Researcher: The target is the CCL2-like lectin domain-containing protein from Pleurotus, possibly one domain of it: MVGHTSASASAMPNPGTYYIVNRVLSPAGQKLALTFNGERNTVTVTPLSSFHSQWCIRNYYDGATQSVSPASKSRLEIGMGPGTIRVLPPGAYVWTLRNTPSGATIQDGAVTVFWGLSDANIDQEVAFGDEDERGNQRWILIPV

The starting minibinder is: MKLSLEELREEIKKRFLAAKEGEEIIVENWLLFWEEGIIYWAKLNEEGKPIGYSPQNLSNFEAVVDKIVEREAAQ

Backbone model:
């Protein structure tokens, strides 16, 4: 049976609160979770924790894109800063989140680059890049 | 007054290249501006309001224009 990847609506994650964990583990085998570090600060990966690693994913009414907010400060939104992502005051920033068999991809609204990790280390910032074969551009969405 | 796809591409490029940092341009239903090396772009709804801003590195401007043209061609 040809897969779920061709069913565009079923490929979007359900709205909800998630940990967002990179598919690649740290060298020490730790799960690397997107972590809220405060308003106007960059988002990094750190070992999974319960308070700063929870993110609300909401569909935008265009039916195709999503917003991502720290659960602890849900009026803030992930937007873009120079070279990486940051949690910003609300600006209606949208991203393209899609489930795949190997994990979710997170891309800009034009579906051109992928959120990934250039290194699988604690405190690494999110990097933007073209799709590659390393798997660090896949994220496991764990419902809270 | 709907532009052809090629006219749309060229008008967006022309207006964006001439725009100052932070200056919003609107071509048909598309709003664009840039700040600090980042393009922000959005489709406007029927009320003329942006429905969501897609950020993109300024160096990827051509990819943004390509996506806009692609989305217009799919209508």
């Amino acid at each position: 049976m040809v897969g779920h990847t061709s069913a565009s609506a079923s490929a979007m994650p359900n709205p909800g609160t998630y940990y967002i964990v990179n598919r690649v583990l740290s060298p020490a085998g730790q799960k690397l979770a997107l972590t809220f570090n405060g308003e106007r600060n960059t988002v990094t990966v750190t070992p999974l924790s319960s308070f700063h690693s929870q993110w609300c994913i909401r569909n935008y009414y265009d039916g195709a894109t999503q917003s991502v907010s720290p659960a602890s400060k849900s009026r803030l939104e992930i937007g873009m800063g120079p070279g990486t992502i940051r949690v910003l005051p609300p600006g209606a920033y949208v991203w393209t989140l899609r489930n795949t068999p190997s994990g979710a991809t997170i891309q800009d609204g034009a579906v051109t680059v992928f959120w990934g990790l250039s290194d699988a280390n604690i405190d690494q910032e999110v990097a933007f890049g073209d799709e590659d074969e390393r798997g660090n551009q896949r994220w496991i969405l764990i419902p809270v | 007054m709907k532009l052809s796809l090629e006219e749309l591409r060229e008008e967006i490029k022309k207006r964006f290249l001439a725009a100052k940092e932070g200056e919003e341009i609107i071509v048909e239903n598309w709003l664009l501006f840039w700040e600090e090396g980042i393009i922000y772009w959005a489709k406007l709804n029927e009320e003329g309001k942006p429905i969501g801003y897609s950020p993109q590195n300024l160096s990827n401007f051509e990819a943004v224009v390509d996506k806009i043209v692609e989305r217009e061609a799919a209508q």

Where do they meet?

Modeller: The binder's fourth strand pairs with the target backbone at Ala92 and Val94. Nearby binder side chains rest on the target's Met80, Tyr93, Trp95 and the loop from Asp108 to Thr112. All structures and binding outcomes here are computed, not measured.

Researcher: What does the first step, Tyr40Ile + Gly52Ala in the binder, do?

Modeller: It is predicted to bind worse, with no reliable placement on the target. Tyr40, in the third strand, lay against target Tyr93, while loop residue Gly52 grazed target Tyr60, Ala92 and Val94. Losing the ring or crowding the glycine's spot could be responsible.

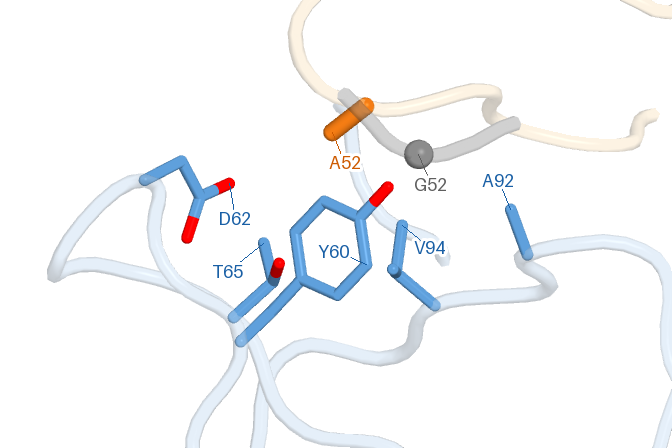
Gly52Ala beside target Tyr60, Ala92 and Val94, with the old side chain gray, the new one orange and the target's residues blue. Here and below, any dashes link polar atoms that lie close in one sampled model; the text counts only contacts that most of the models share.

Researcher: And Glu36Pro + Asn57Asp?

Modeller: This is also expected to hurt, and the pose is uncertain. The binder's Glu36 only brushed target Pro82, and Asn57 leaned on target Met80. Proline may strain the loop, or a charge may suit the greasy methionine poorly.

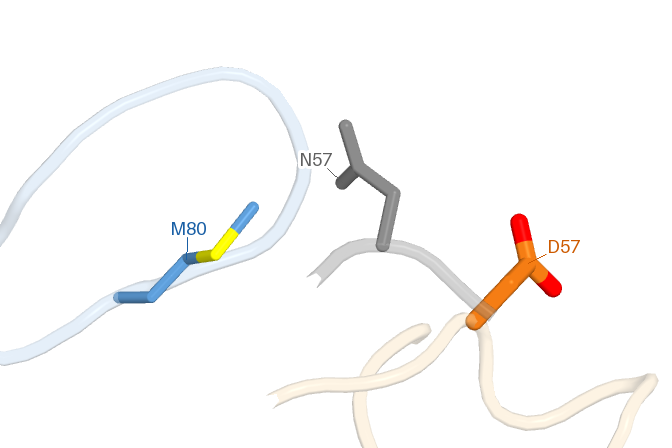
Asn57Asp beside target Met80.

Researcher: How about Ile51Leu alone, in the loop before the fourth strand?

Modeller: The modelled interaction gets much stronger, making this the working design. Isoleucine sat against target Tyr61 and Asp62, whereas leucine just skims Tyr60 and Tyr61. Those contacts don't explain the gain.

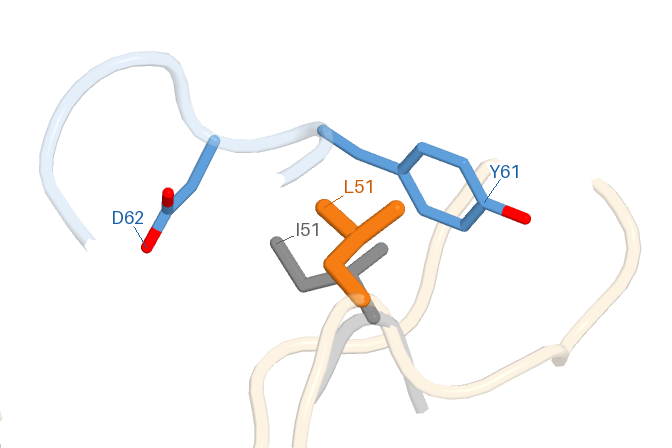
Ile51Leu near target Tyr61 and Asp62.

Researcher: What about Ile38Arg + Gly52Phe + Pro55Met + Lys67Phe?

Modeller: That is a far poorer predicted binder, without a dependable pose. The binder's Ile38 covered target Met80 and Gly81, Pro55 nestled against Met80 and Trp95, and Lys67 reached Ala110. Charge on a nonpolar patch or bulk replacing glycine could each do harm, but the swaps can't be separated.

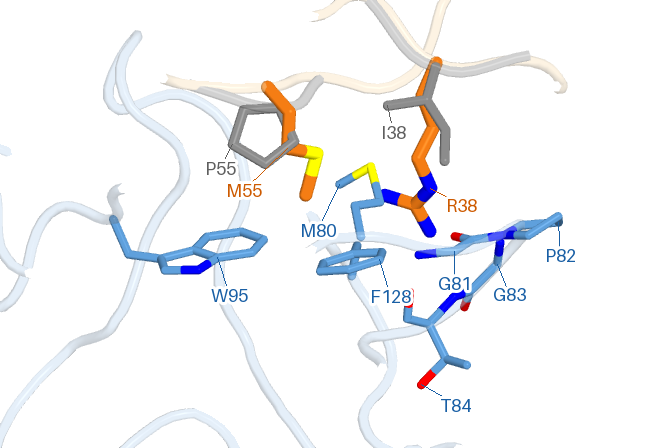
Pro55Met and Ile38Arg, laid onto the earlier design's pose, near target Met80, Gly81 and Trp95.

Researcher: Leu51Tyr + Gly52Asp?

Modeller: It is predicted to destabilize the complex greatly, and no trustworthy arrangement emerges. Both binder residues had touched the target lightly, around Tyr60. Every variant replacing Gly52 has lost its pose, suggesting little room or a need for glycine's flexibility, though other swaps always came along.

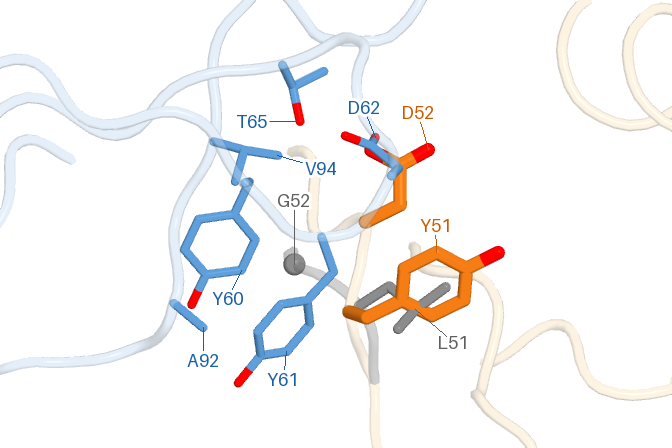
Leu51Tyr and Gly52Asp, laid onto the earlier design's pose, near target Tyr60, Tyr61 and Val94.

Researcher: Within the fourth strand, what does Tyr53Val + Ser54His do?

Modeller: It is a much better predicted binder and becomes the working design. Val53 keeps the backbone hydrogen bonds to target Ala92 and Val94 and adds packing against Ala92 and Tyr93. His54 rests on target Val94 and Gly109, which serine hardly reached. Valine's preference for strands and histidine's larger surface may both contribute.

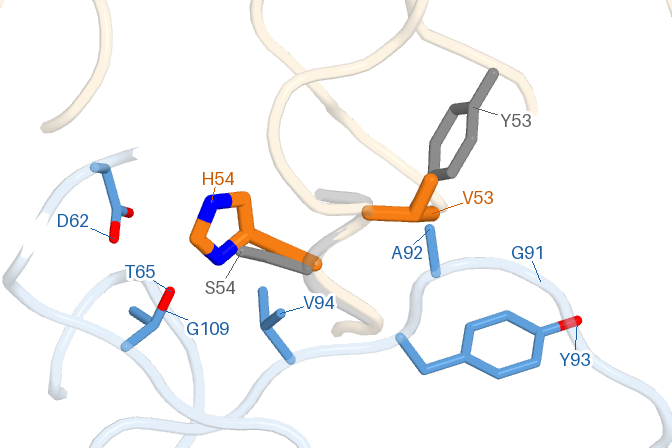
Tyr53Val and Ser54His beside target Ala92, Tyr93, Val94 and Gly109.

Researcher: Further along that strand, Pro55Gln + Gln56Thr?

Modeller: The modelled interaction gets weaker. Gln55 meets target Gly79, Met80 and Tyr93 and hydrogen-bonds to the Met80 backbone, but lacks proline's contact with Trp95. Thr56 preserves the hydrogen bonds to target Asp108 and Thr112. Elsewhere, binder Asn60 gains contact with Thr112, while binder Tyr40 leaves Tyr93.

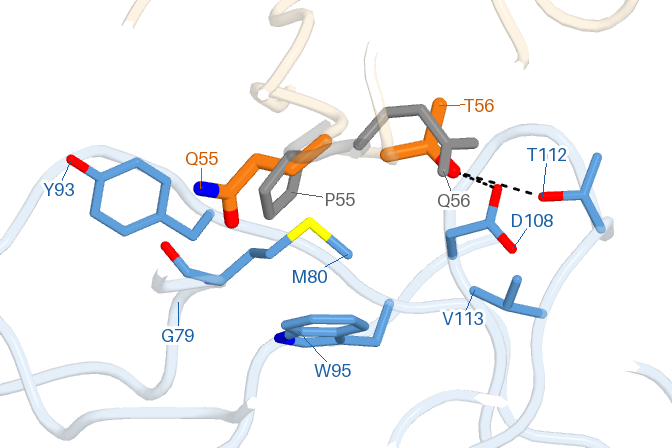
Pro55Gln and Gln56Thr near target Met80, Trp95, Asp108 and Thr112.

Researcher: And Pro55Gln by itself?

Modeller: It is predicted to bind far worse. Glutamine makes the same trade, and now binder Gln56 loses target Asp108 and binder Trp41 loses Gly109. The new hydrogen bond apparently can't replace a compact, nonpolar ring against Trp95. Thr56 seems to have softened the loss in the previous step.

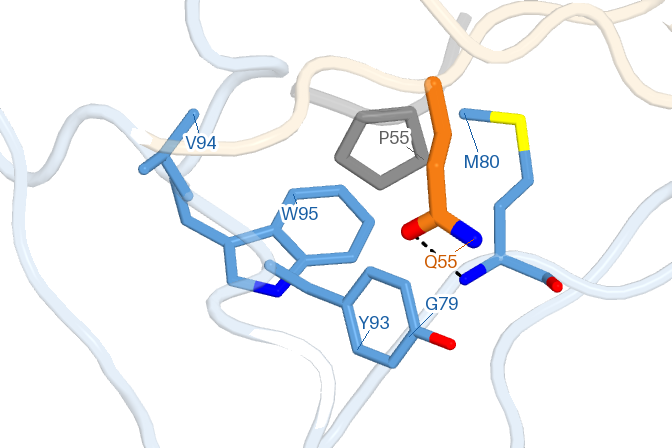
Pro55Gln among target Gly79, Met80, Tyr93 and Trp95.

Researcher: What happens with Pro55Gln + Asn57Pro?

Modeller: The pair is expected to hurt badly. Binder Asn57 barely reaches target Met80 and Phe128 in the working design, while Pro57 settles against both and Val113. However, Gln55 again misses Trp95, and the added packing doesn't appear to make up for that swap.

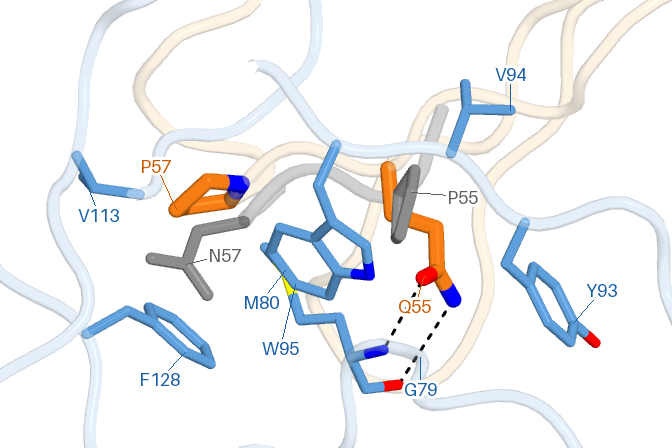
Pro55Gln and Asn57Pro near target Met80, Trp95, Val113 and Phe128.

Researcher: Then Leu51Met + Gln56Thr + Asn57Pro + Leu58Arg?

Modeller: This is predicted to stabilize the complex, so all four enter the working design. With Pro55 in place, Pro57 lies on target Met80, Val113 and Phe128, a nonpolar patch suited to its ring. Thr56 holds target Asp108 but loses the hydrogen bond to Thr112, which binder Asn60 now packs against. Met51 only skims target Tyr60 and Tyr61, and position 58 has no lasting contact before or after. Pro57 is a plausible contributor, but it isn't isolated.

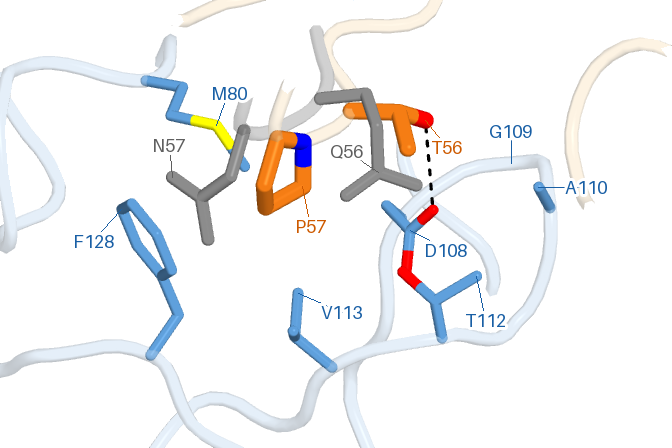
Gln56Thr and Asn57Pro beside target Met80, Asp108, Val113 and Phe128.

Researcher: How does Glu36Leu + Ile38Glu + Val53Thr + Asn60Asp fare?

Modeller: Predicted binding is much worse. Leu36 gains packing on target Pro82, and Asp60 keeps asparagine's hold on Thr112. But Glu38 loses target Gly81, and Thr53 gives up packing on Ala92 while hydrogen-bonding to the Gly91 backbone. Binder Pro57 also leaves Phe128, and binder Arg71 loses its salt bridge to Asp62. Polar groups at 38 and 53 may suit those nonpolar surfaces poorly.

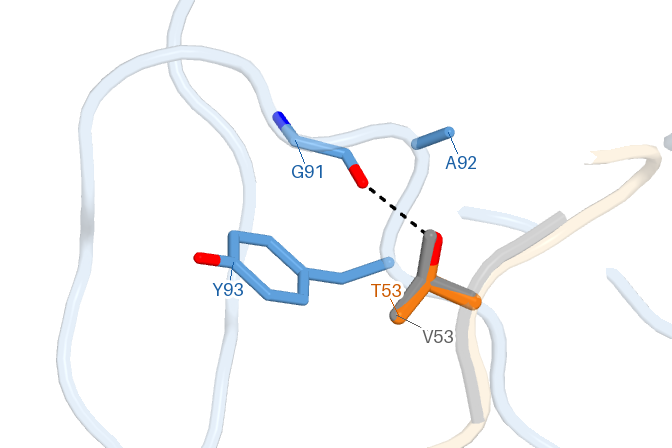
Val53Thr beside target Gly91, Ala92 and Tyr93.

Researcher: In the binder's loops, Met51Leu + Asn60His?

Modeller: The predicted interaction is about unchanged, so the working design stays. Leu51 sits more firmly on target Tyr61. His60 still touches target Thr112, but its hydrogen bond moves from there to Asp130, perhaps an even exchange.

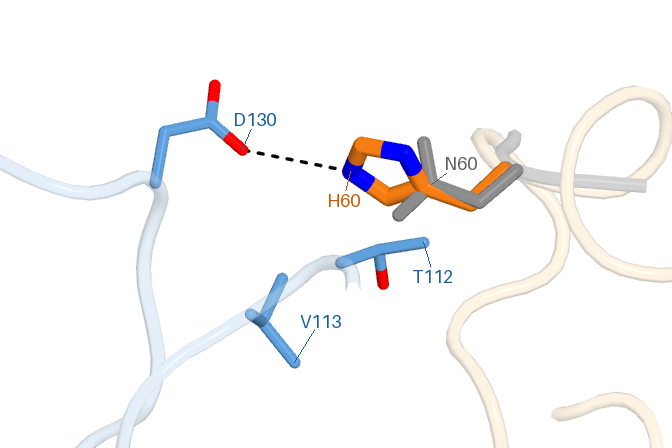
Asn60His near target Thr112, Val113 and Asp130.

Researcher: And Arg71Lys, in the second helix?

Modeller: Predicted binding holds roughly level, and arginine is kept. The shorter lysine loses the salt bridge to target Asp62 and finds no steady partner. That bridge seems to add little, perhaps because water competes for the charges.

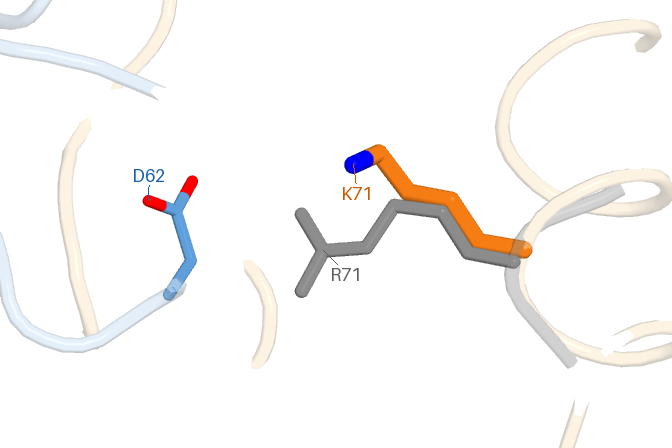
Arg71Lys near target Asp62.

Researcher: What of His54Gln + Pro57Val?

Modeller: The modelled interaction gets far weaker. Gln54 still touches target Val94 and Gly109, but Val57 keeps only Met80, abandoning Val113 and Phe128. Binder Thr56 also packs less against Asp108. Proline's shape may matter beyond being nonpolar, though losing the histidine ring could share the blame.

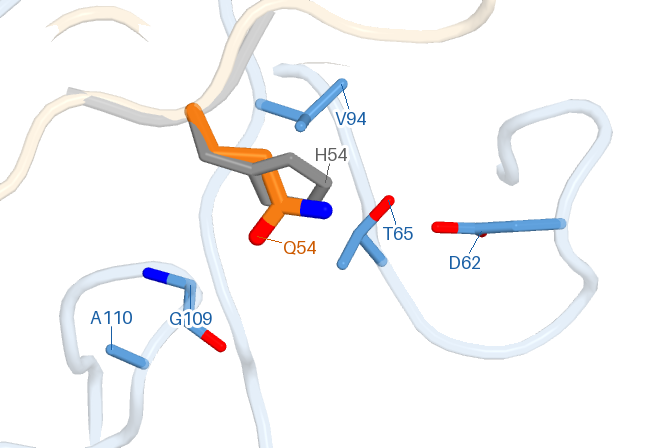
His54Gln beside target Val94 and Gly109.

Researcher: Glu36Met + Met51Leu + Pro57Glu + Asn60Leu?

Modeller: It is a poorer predicted binder. Met36 merely brushes target Pro82, and Leu51 rests on Tyr61. Glu57, like valine, retains only Met80, while Leu60 can't form asparagine's hydrogen bond to Thr112. Binder Ile38 loses Gly81 and Thr56 loosens against Asp108. The losses around 57 and 60 are the likeliest cause.

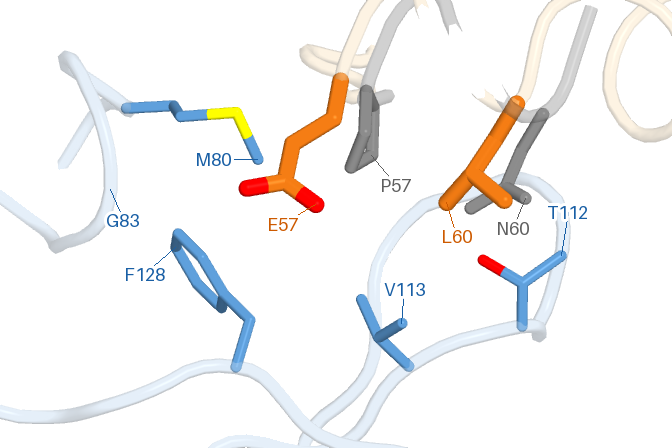
Pro57Glu and Asn60Leu near target Met80, Thr112, Val113 and Phe128.

Researcher: And Trp41Arg + Val53Ile + Pro55Leu + Thr56His?

Modeller: These are predicted to destabilize the complex severely, leaving no credible pose. Binder Trp41 covered target Gly109 and Ala110, while the other three bound Ala92, Tyr93, Met80, Trp95 and Asp108 between them. Larger side chains may crowd the strand, but no single swap can be blamed.

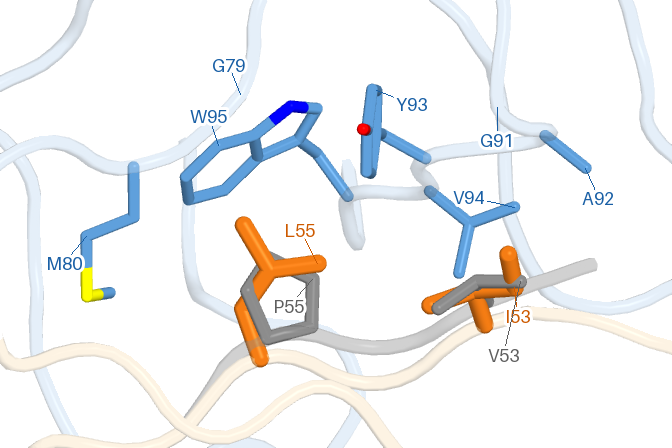
Pro55Leu and Val53Ile near target Met80, Ala92, Tyr93 and Trp95.

Researcher: Which design comes out best overall?

Modeller: The one carrying Ile51Met + Tyr53Val + Ser54His + Gln56Thr + Asn57Pro + Leu58Arg. It is a far better predicted binder than the start, with a confidently modelled interface: MKLSLEELREEIKKRFLAAKEGEEIIVENWLLFWEEGIIYWAKLNEEGKPMGVHPTPRSNFEAVVDKIVEREAAQ

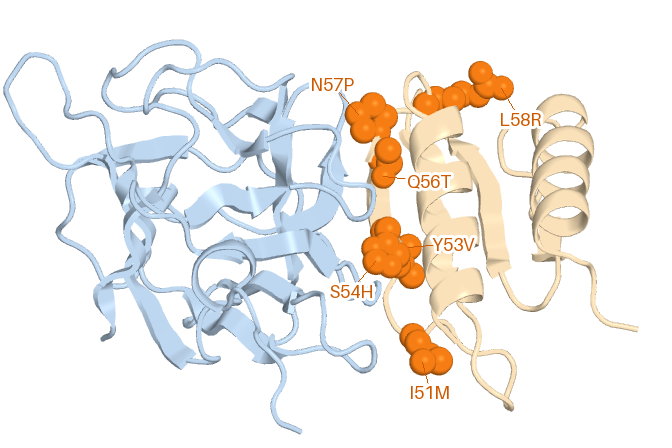
The whole final complex, with the target pale blue, the binder pale orange and side chains that differ from the start as orange spheres.

Researcher: So what does this target want from a binder?

Modeller: The predictions favor a strand paired with target Ala92 and Val94, carrying closely fitting side chains. On the binder, that means valine at 53, histidine at 54 over Val94 and Gly109, and a hydrogen-bonding residue such as threonine at 56 for Asp108. Prolines at 55 and 57 cover the target's Met80, Trp95, Val113 and Phe128, with the clearest evidence for Pro55.

Around that strand, they favor nonpolar Ile38 on target Met80, aromatic Tyr40 on Tyr93 and Trp41 on Gly109 and Ala110, though these were only changed in combination. Position 51 does well with leucine or methionine, and 60 with asparagine or histidine, while the Arg71 salt bridge looks dispensable. The predictions argue against glutamine at 55 and, less directly, against replacing Gly52 or putting charge beside target Met80.